User: The target is a DinB family protein from Cyanophyceae.

Target sequence: MLVEHFQMLARYNSLANHKLYQVCSQLSDTERKQNRPAFFKSIHGTLNHILVGDRIWLTRFAGKQIPSTMLDAILYEDYEELWTARRVEDEQIETFVANLTAEFLHGTIEYVNNAGKTCADPVNLLVAHFFNHQTHHRGQIHDMVTQTTISPPSLDMHRLIRP

Starting nanobody, numbered sequentially along the chain: QVQLVESGGGSVQAGGSLRLSCAASGSTFSNYNIGWFRQAPGKEREGVAALGPGGGIKYYADSVKGRFTVSLDNAKNTVYLQMNSLKPEDTALYYCAAFTGPGYYVFRAGEYDYWGQGTQVTVSA

All structures and binding effects here are computed rather than measured, so they may be mistaken.

In the first round, is the nanobody's Y104V variant a weaker or stronger partner for the target?

Advisor: Weaker, by the prediction. Binder Y104, in CDR3, lies against target F61, A62, F96 and F104, and its backbone hydrogen-bonds to that of F61. Valine still reaches target F96 and F104 but trades F61 and A62 for N99, L100 and T101. Binder Y59 and G103 also lose their bonds to target F61 and A62. The small, branched side chain probably cannot span this aromatic patch. The starting design remains the current lead.

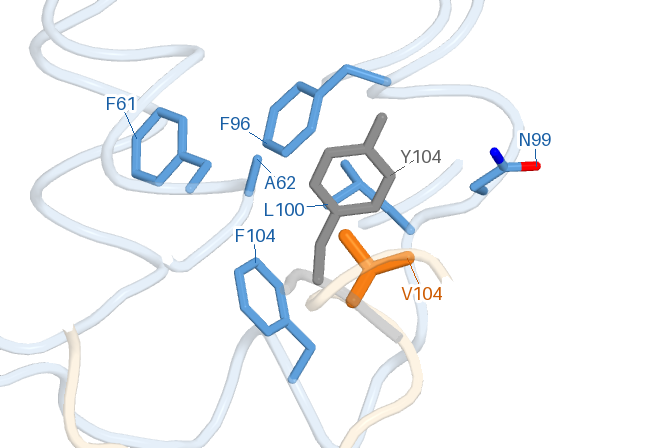
Y104V near target F61, F96 and F104, with the old side chain gray, the new one orange and target residues blue. Throughout, dashed lines are the polar contacts of just the one model drawn; the text follows the consensus of the predictions, so the two can differ.

User: If Y59T were the only difference from the current lead, would binding remain the same?

Advisor: No, it is predicted to decrease, so the change is dropped. Binder Y59, in CDR2, hydrogen-bonds to the backbone of target F61 and G63 and rests against G63, F104 and I109. Threonine keeps only the contacts with target F104 and I109. It also has a hydroxyl, but is presumably too short to reach that backbone.

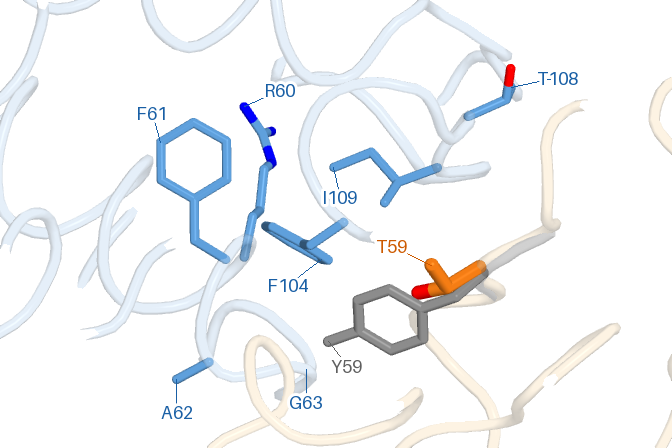
Y59T among target F61, G63, F104 and I109.

User: Does the variant with P102L and Y105Q lose or gain affinity relative to the current lead?

Advisor: It loses predicted affinity and is set aside. Leucine at binder 102 only grazes target A62, as proline does, so the extra bulk finds little use. Glutamine at 105 keeps a hydrogen bond to target N99 but lacks the tyrosine's packing there, and binder Y104 loses contact with target A62. Looser packing may be the cost, though neither change can be singled out.

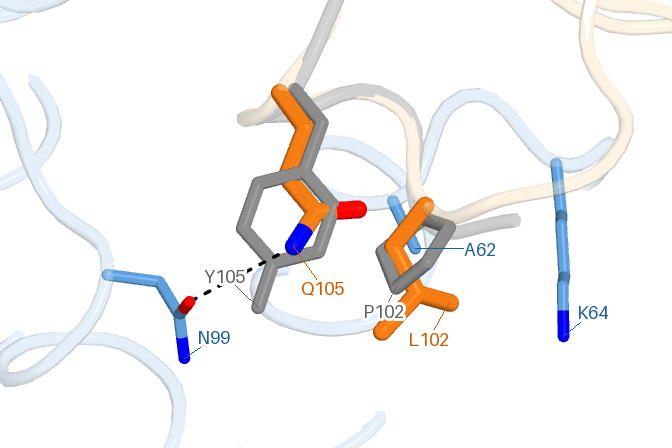
P102L and Y105Q with target A62, K64 and N99.

User: Do G52K and G103D together make a weaker or stronger partner?

Advisor: Much weaker, the prediction suggests, and neither is kept. In the current lead, binder G52 sits just within reach of target G63, while binder G103 bonds backbone to backbone with target A62. The variant cannot be placed reliably, so its contacts are unknown. Charged side chains may crowd places where glycine lets the chains approach closely.

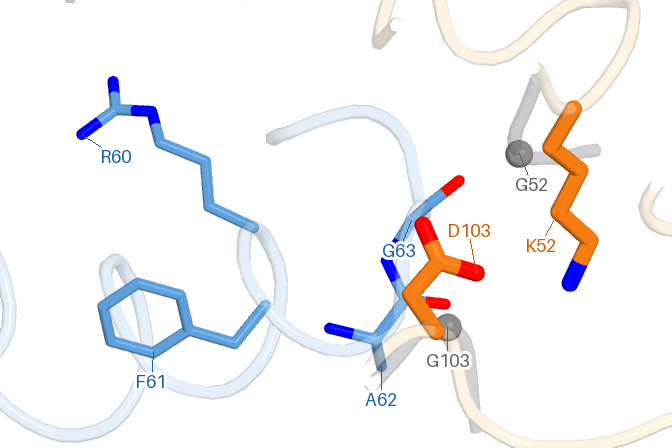
G52K and G103D beside target R60, F61, A62 and G63.

User: If Y59D and G103D were the only differences, would binding remain the same?

Advisor: No, it is expected to fall sharply, so the current lead stands. No dependable binding arrangement emerges. Binder Y59 and G103 both hydrogen-bond to the target backbone between F61 and G63, and aspartates could be costly to bury near its carbonyl oxygens. G103D is common to this loss and the previous one, which makes it a suspect without isolating it.

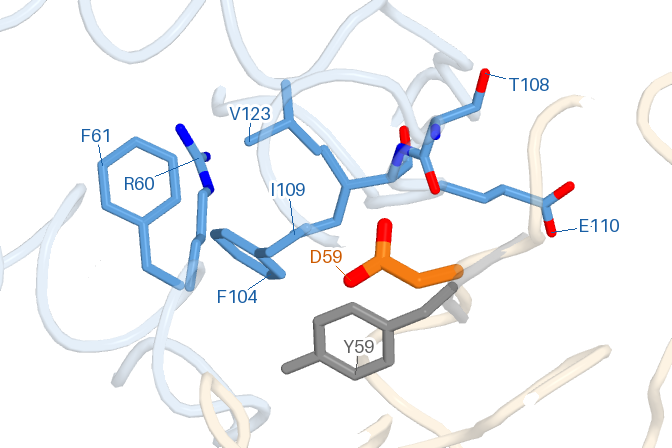
Y59D, overlaid on the earlier design's pose, near target F61, F104 and I109.

User: Is affinity lost or gained with K58S and Y104F?

Advisor: A great deal is lost in the prediction, and the pair is discarded. Binder K58 forms a salt bridge and a backbone hydrogen bond with target E110, and serine cannot supply the charge. Phenylalanine at binder 104 keeps the ring but removes the hydroxyl. Either could matter, and with the variant's position uncertain, the contacts cannot say which.

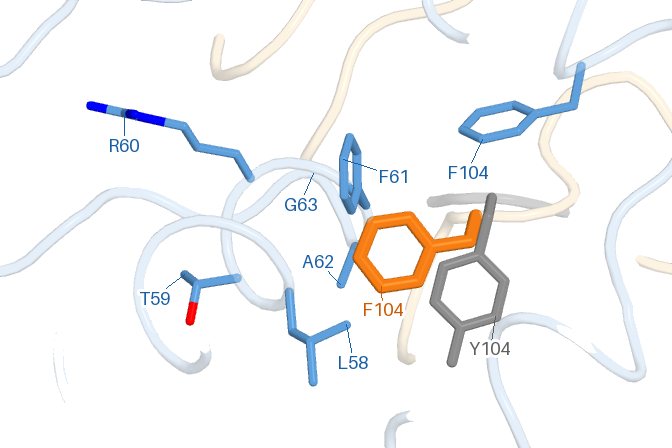
Y104F, overlaid on the earlier design's pose, with target F61, A62 and F104.

User: Is the variant with G103R and Y104F a weaker or stronger partner?

Advisor: Far weaker, as modelled, so the current lead is unchanged. Binder G103 and Y104 pair with the backbone of target A62 and F61, whereas the variant has no trustworthy placement. A bulky arginine might disrupt that close pairing. However, Y104F has now appeared in two large losses, so it cannot be assumed harmless.

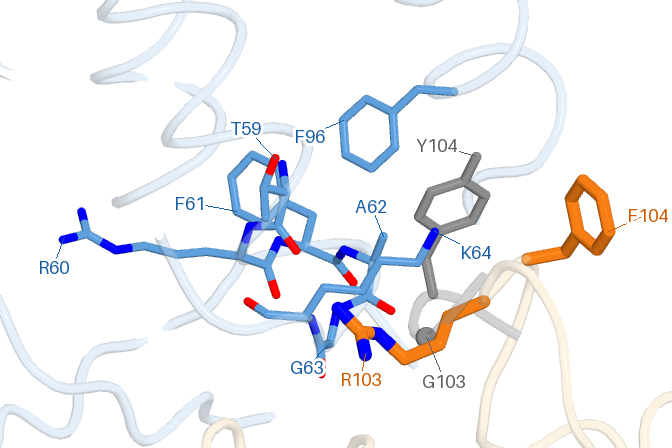
G103R and Y104F, overlaid on the earlier design's pose, near target F61, A62 and F96.

User: With G52A and G56L as the only differences, would binding remain the same?

Advisor: No, it is predicted to increase, and this variant becomes the current lead. Alanine at binder 52 settles against target G63, which glycine only brushes. Leucine at 56 stays peripheral, adding a faint contact with target Q65 to those with E110 and Y111. The new methyl group may fill a small gap, and replacing glycines may steady CDR2, but the credit belongs to the pair.

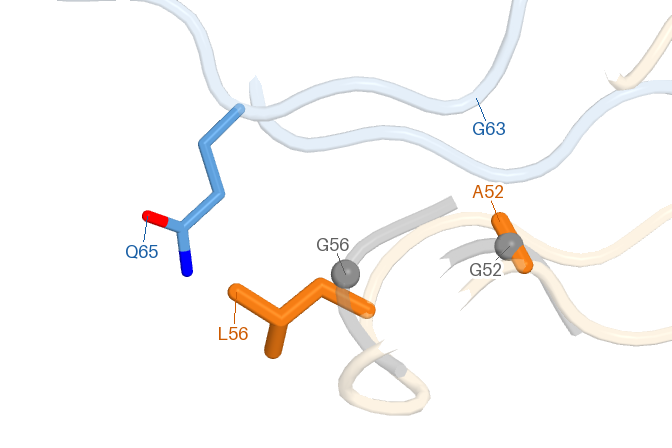
G52A and G56L with target G63 and Q65.

User: Does adding I57N and R108L to this new lead lose or gain affinity?

Advisor: It loses heavily in computed affinity, so neither carries forward. Binder I57 nestles against target R60, G63, I109 and Y111, while binder R108 touches target N99 and hydrogen-bonds to its backbone. The variant yields no reliable complex. Asparagine is plausibly too polar for the surface around target I109 and Y111, and a leucine side chain cannot donate a hydrogen bond, but their shares of the loss are unknown.

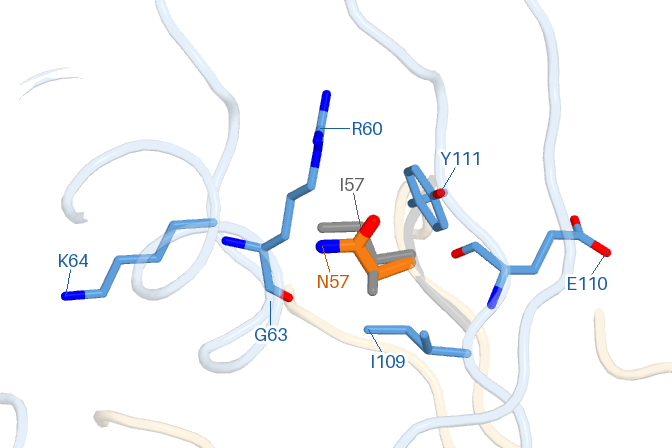
I57N, overlaid on the earlier design's pose, among target R60, G63, I109 and Y111.

User: Is the L56N variant a weaker or stronger partner?

Advisor: Much weaker, according to the prediction, so L56 stays. The leucine lightly touches target Q65, E110 and Y111, whereas asparagine only skims target E91. Binder I57 also loses target R60, and binder D62 loses target H106, which suggests that the nanobody shifts. Such faint contacts at 56 do not explain so large a loss, especially as the starting design manages with glycine.

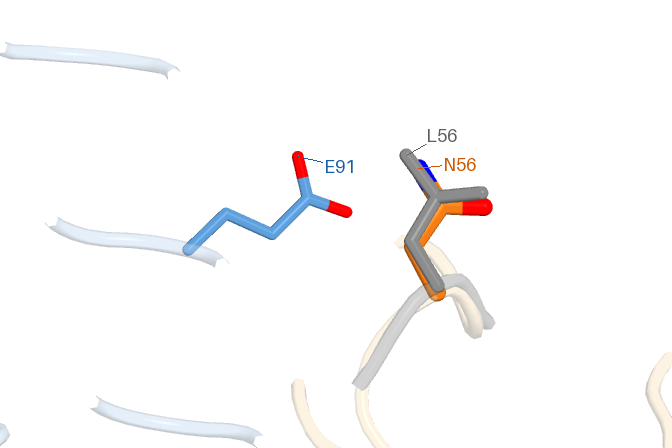
L56N near target E91, with the old binder overlaid on the new pose.

User: If Y105L were the only difference from the current lead, would binding remain the same?

Advisor: No, it is expected to increase, and Y105L joins G52A and G56L in the current lead. Leucine gives up the tyrosine's hydrogen bond to target N99 but still lies against that residue. Binder P102 now presses on target A62, while binder I57 loses target R60. The earlier glutamine variant, which also carried P102L, kept the bond, lost the packing and fared worse, so fit seems to matter more here than hydrogen bonding.

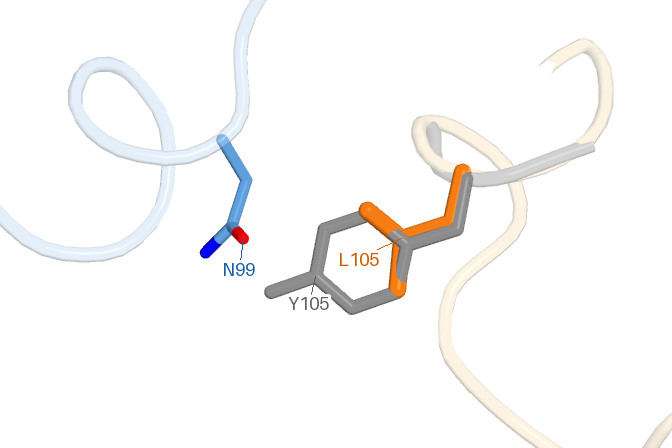
Y105L beside target N99.

User: Does the F107L variant lose or gain affinity?

Advisor: It loses modelled affinity, so F107 is retained. The binder's phenylalanine rests on target E103, while leucine makes only glancing contact with target E103 and F104. Elsewhere, binder I57 loses target Y111, and binder Y59 and R108 lose their bonds to target G63 and N99, respectively. The broad ring may help seat the nanobody so that those other contacts can form.

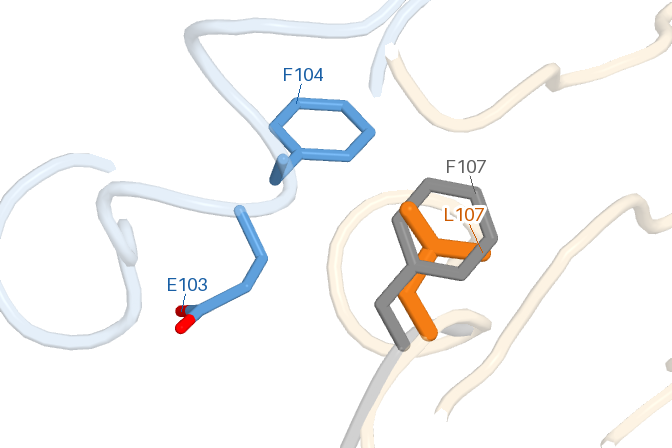
F107L with target E103 and F104.

User: Does K58T make a weaker or stronger partner?

Advisor: Weaker, it appears from the prediction, and K58 stays. Threonine preserves the backbone bond to target E110 but replaces the lysine's salt bridge and packing with a hydrogen bond. Binder Y60 gains contact with E110, apparently without making up the difference. A long, positive side chain seems to suit this glutamate better than a short, neutral one.

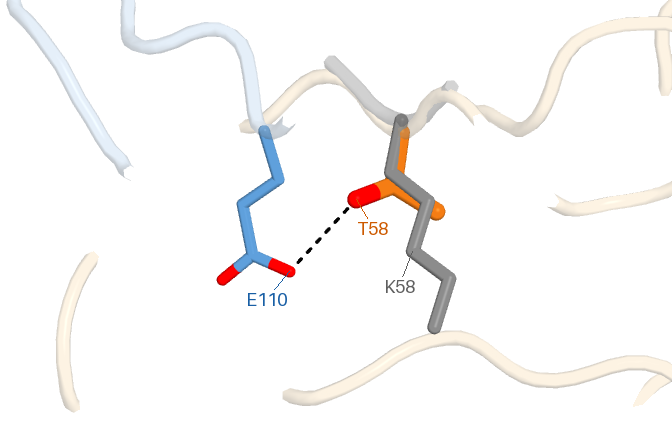
K58T beside target E110.

User: Would binding remain the same with Y59D and Y104T?

Advisor: No, a steep decrease is predicted, and the current lead is kept. Both binder tyrosines bond to the backbone of target F61 and lie against target F104. Without them, no convincing docked position is found. Small polar replacements probably leave this hydrophobic surface poorly covered, consistent with the separate losses from Y59T and Y104V.

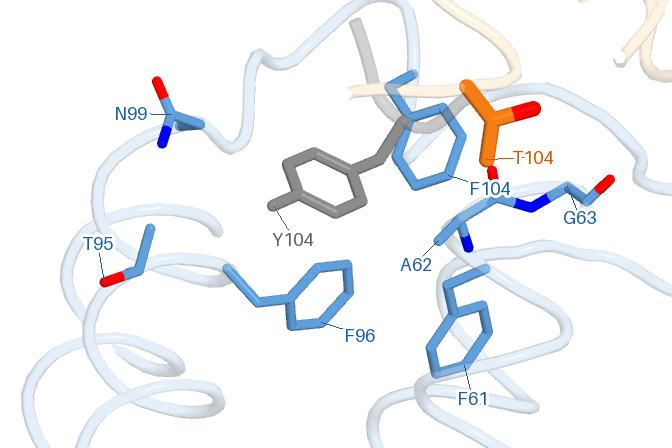
Y104T, overlaid on the earlier design's pose, among target F61, F96, N99 and F104.

User: Does Y104L lose or gain affinity relative to the current lead?

Advisor: It suffers a large predicted loss and is not adopted. Binder Y104 here touches target F61, A62, F96, N99 and F104, while the leucine variant cannot be positioned with any certainty. Together with the valine result, this suggests that hydrophobicity alone is insufficient and that the site favors tyrosine's flat shape and reach.

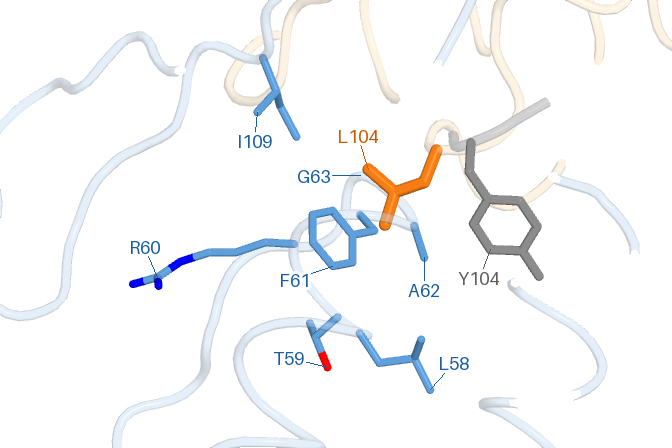
Y104L, overlaid on the earlier design's pose, near target F61, A62 and G63.

User: Which design comes out best overall?

Advisor: The nanobody carrying G52A, G56L and Y105L, which is predicted to bind better than the start and has a confidently modelled interface.

Final sequence: QVQLVESGGGSVQAGGSLRLSCAASGSTFSNYNIGWFRQAPGKEREGVAALAPGGLIKYYADSVKGRFTVSLDNAKNTVYLQMNSLKPEDTALYYCAAFTGPGYLVFRAGEYDYWGQGTQVTVSA

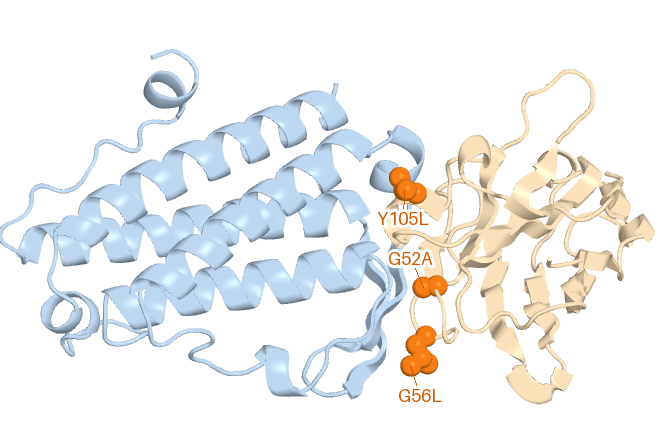
The whole final complex, with the target pale blue, the binder pale orange and the side chains that differ from the start as orange spheres.

User: What does this target want from a binder?

Advisor: The predictions favor tyrosines at binder 59 and 104, covering the hydrophobic surface of target F61, F96, F104 and I109 and, with binder G103, bonding to the target backbone from F61 to G63. Along the target's strand, they favor backbone pairing by binder K58 and Y60, a positive charge at 58 for target E110, and probably a hydrophobic residue at 57. Around target N99 and E103, they favor leucine at binder 105, an aromatic ring at 107 and possibly arginine at 108. Alanine at 52 and leucine at 56 are favored as a pair.

In the binder, they argue against shortening 59, putting aliphatic residues at 104, replacing the ring at 107 with leucine, removing the charge at 58 and placing asparagine at 56. Charged side chains at 52 and 103 also look risky, as does Y104F, though that evidence comes only from combined changes.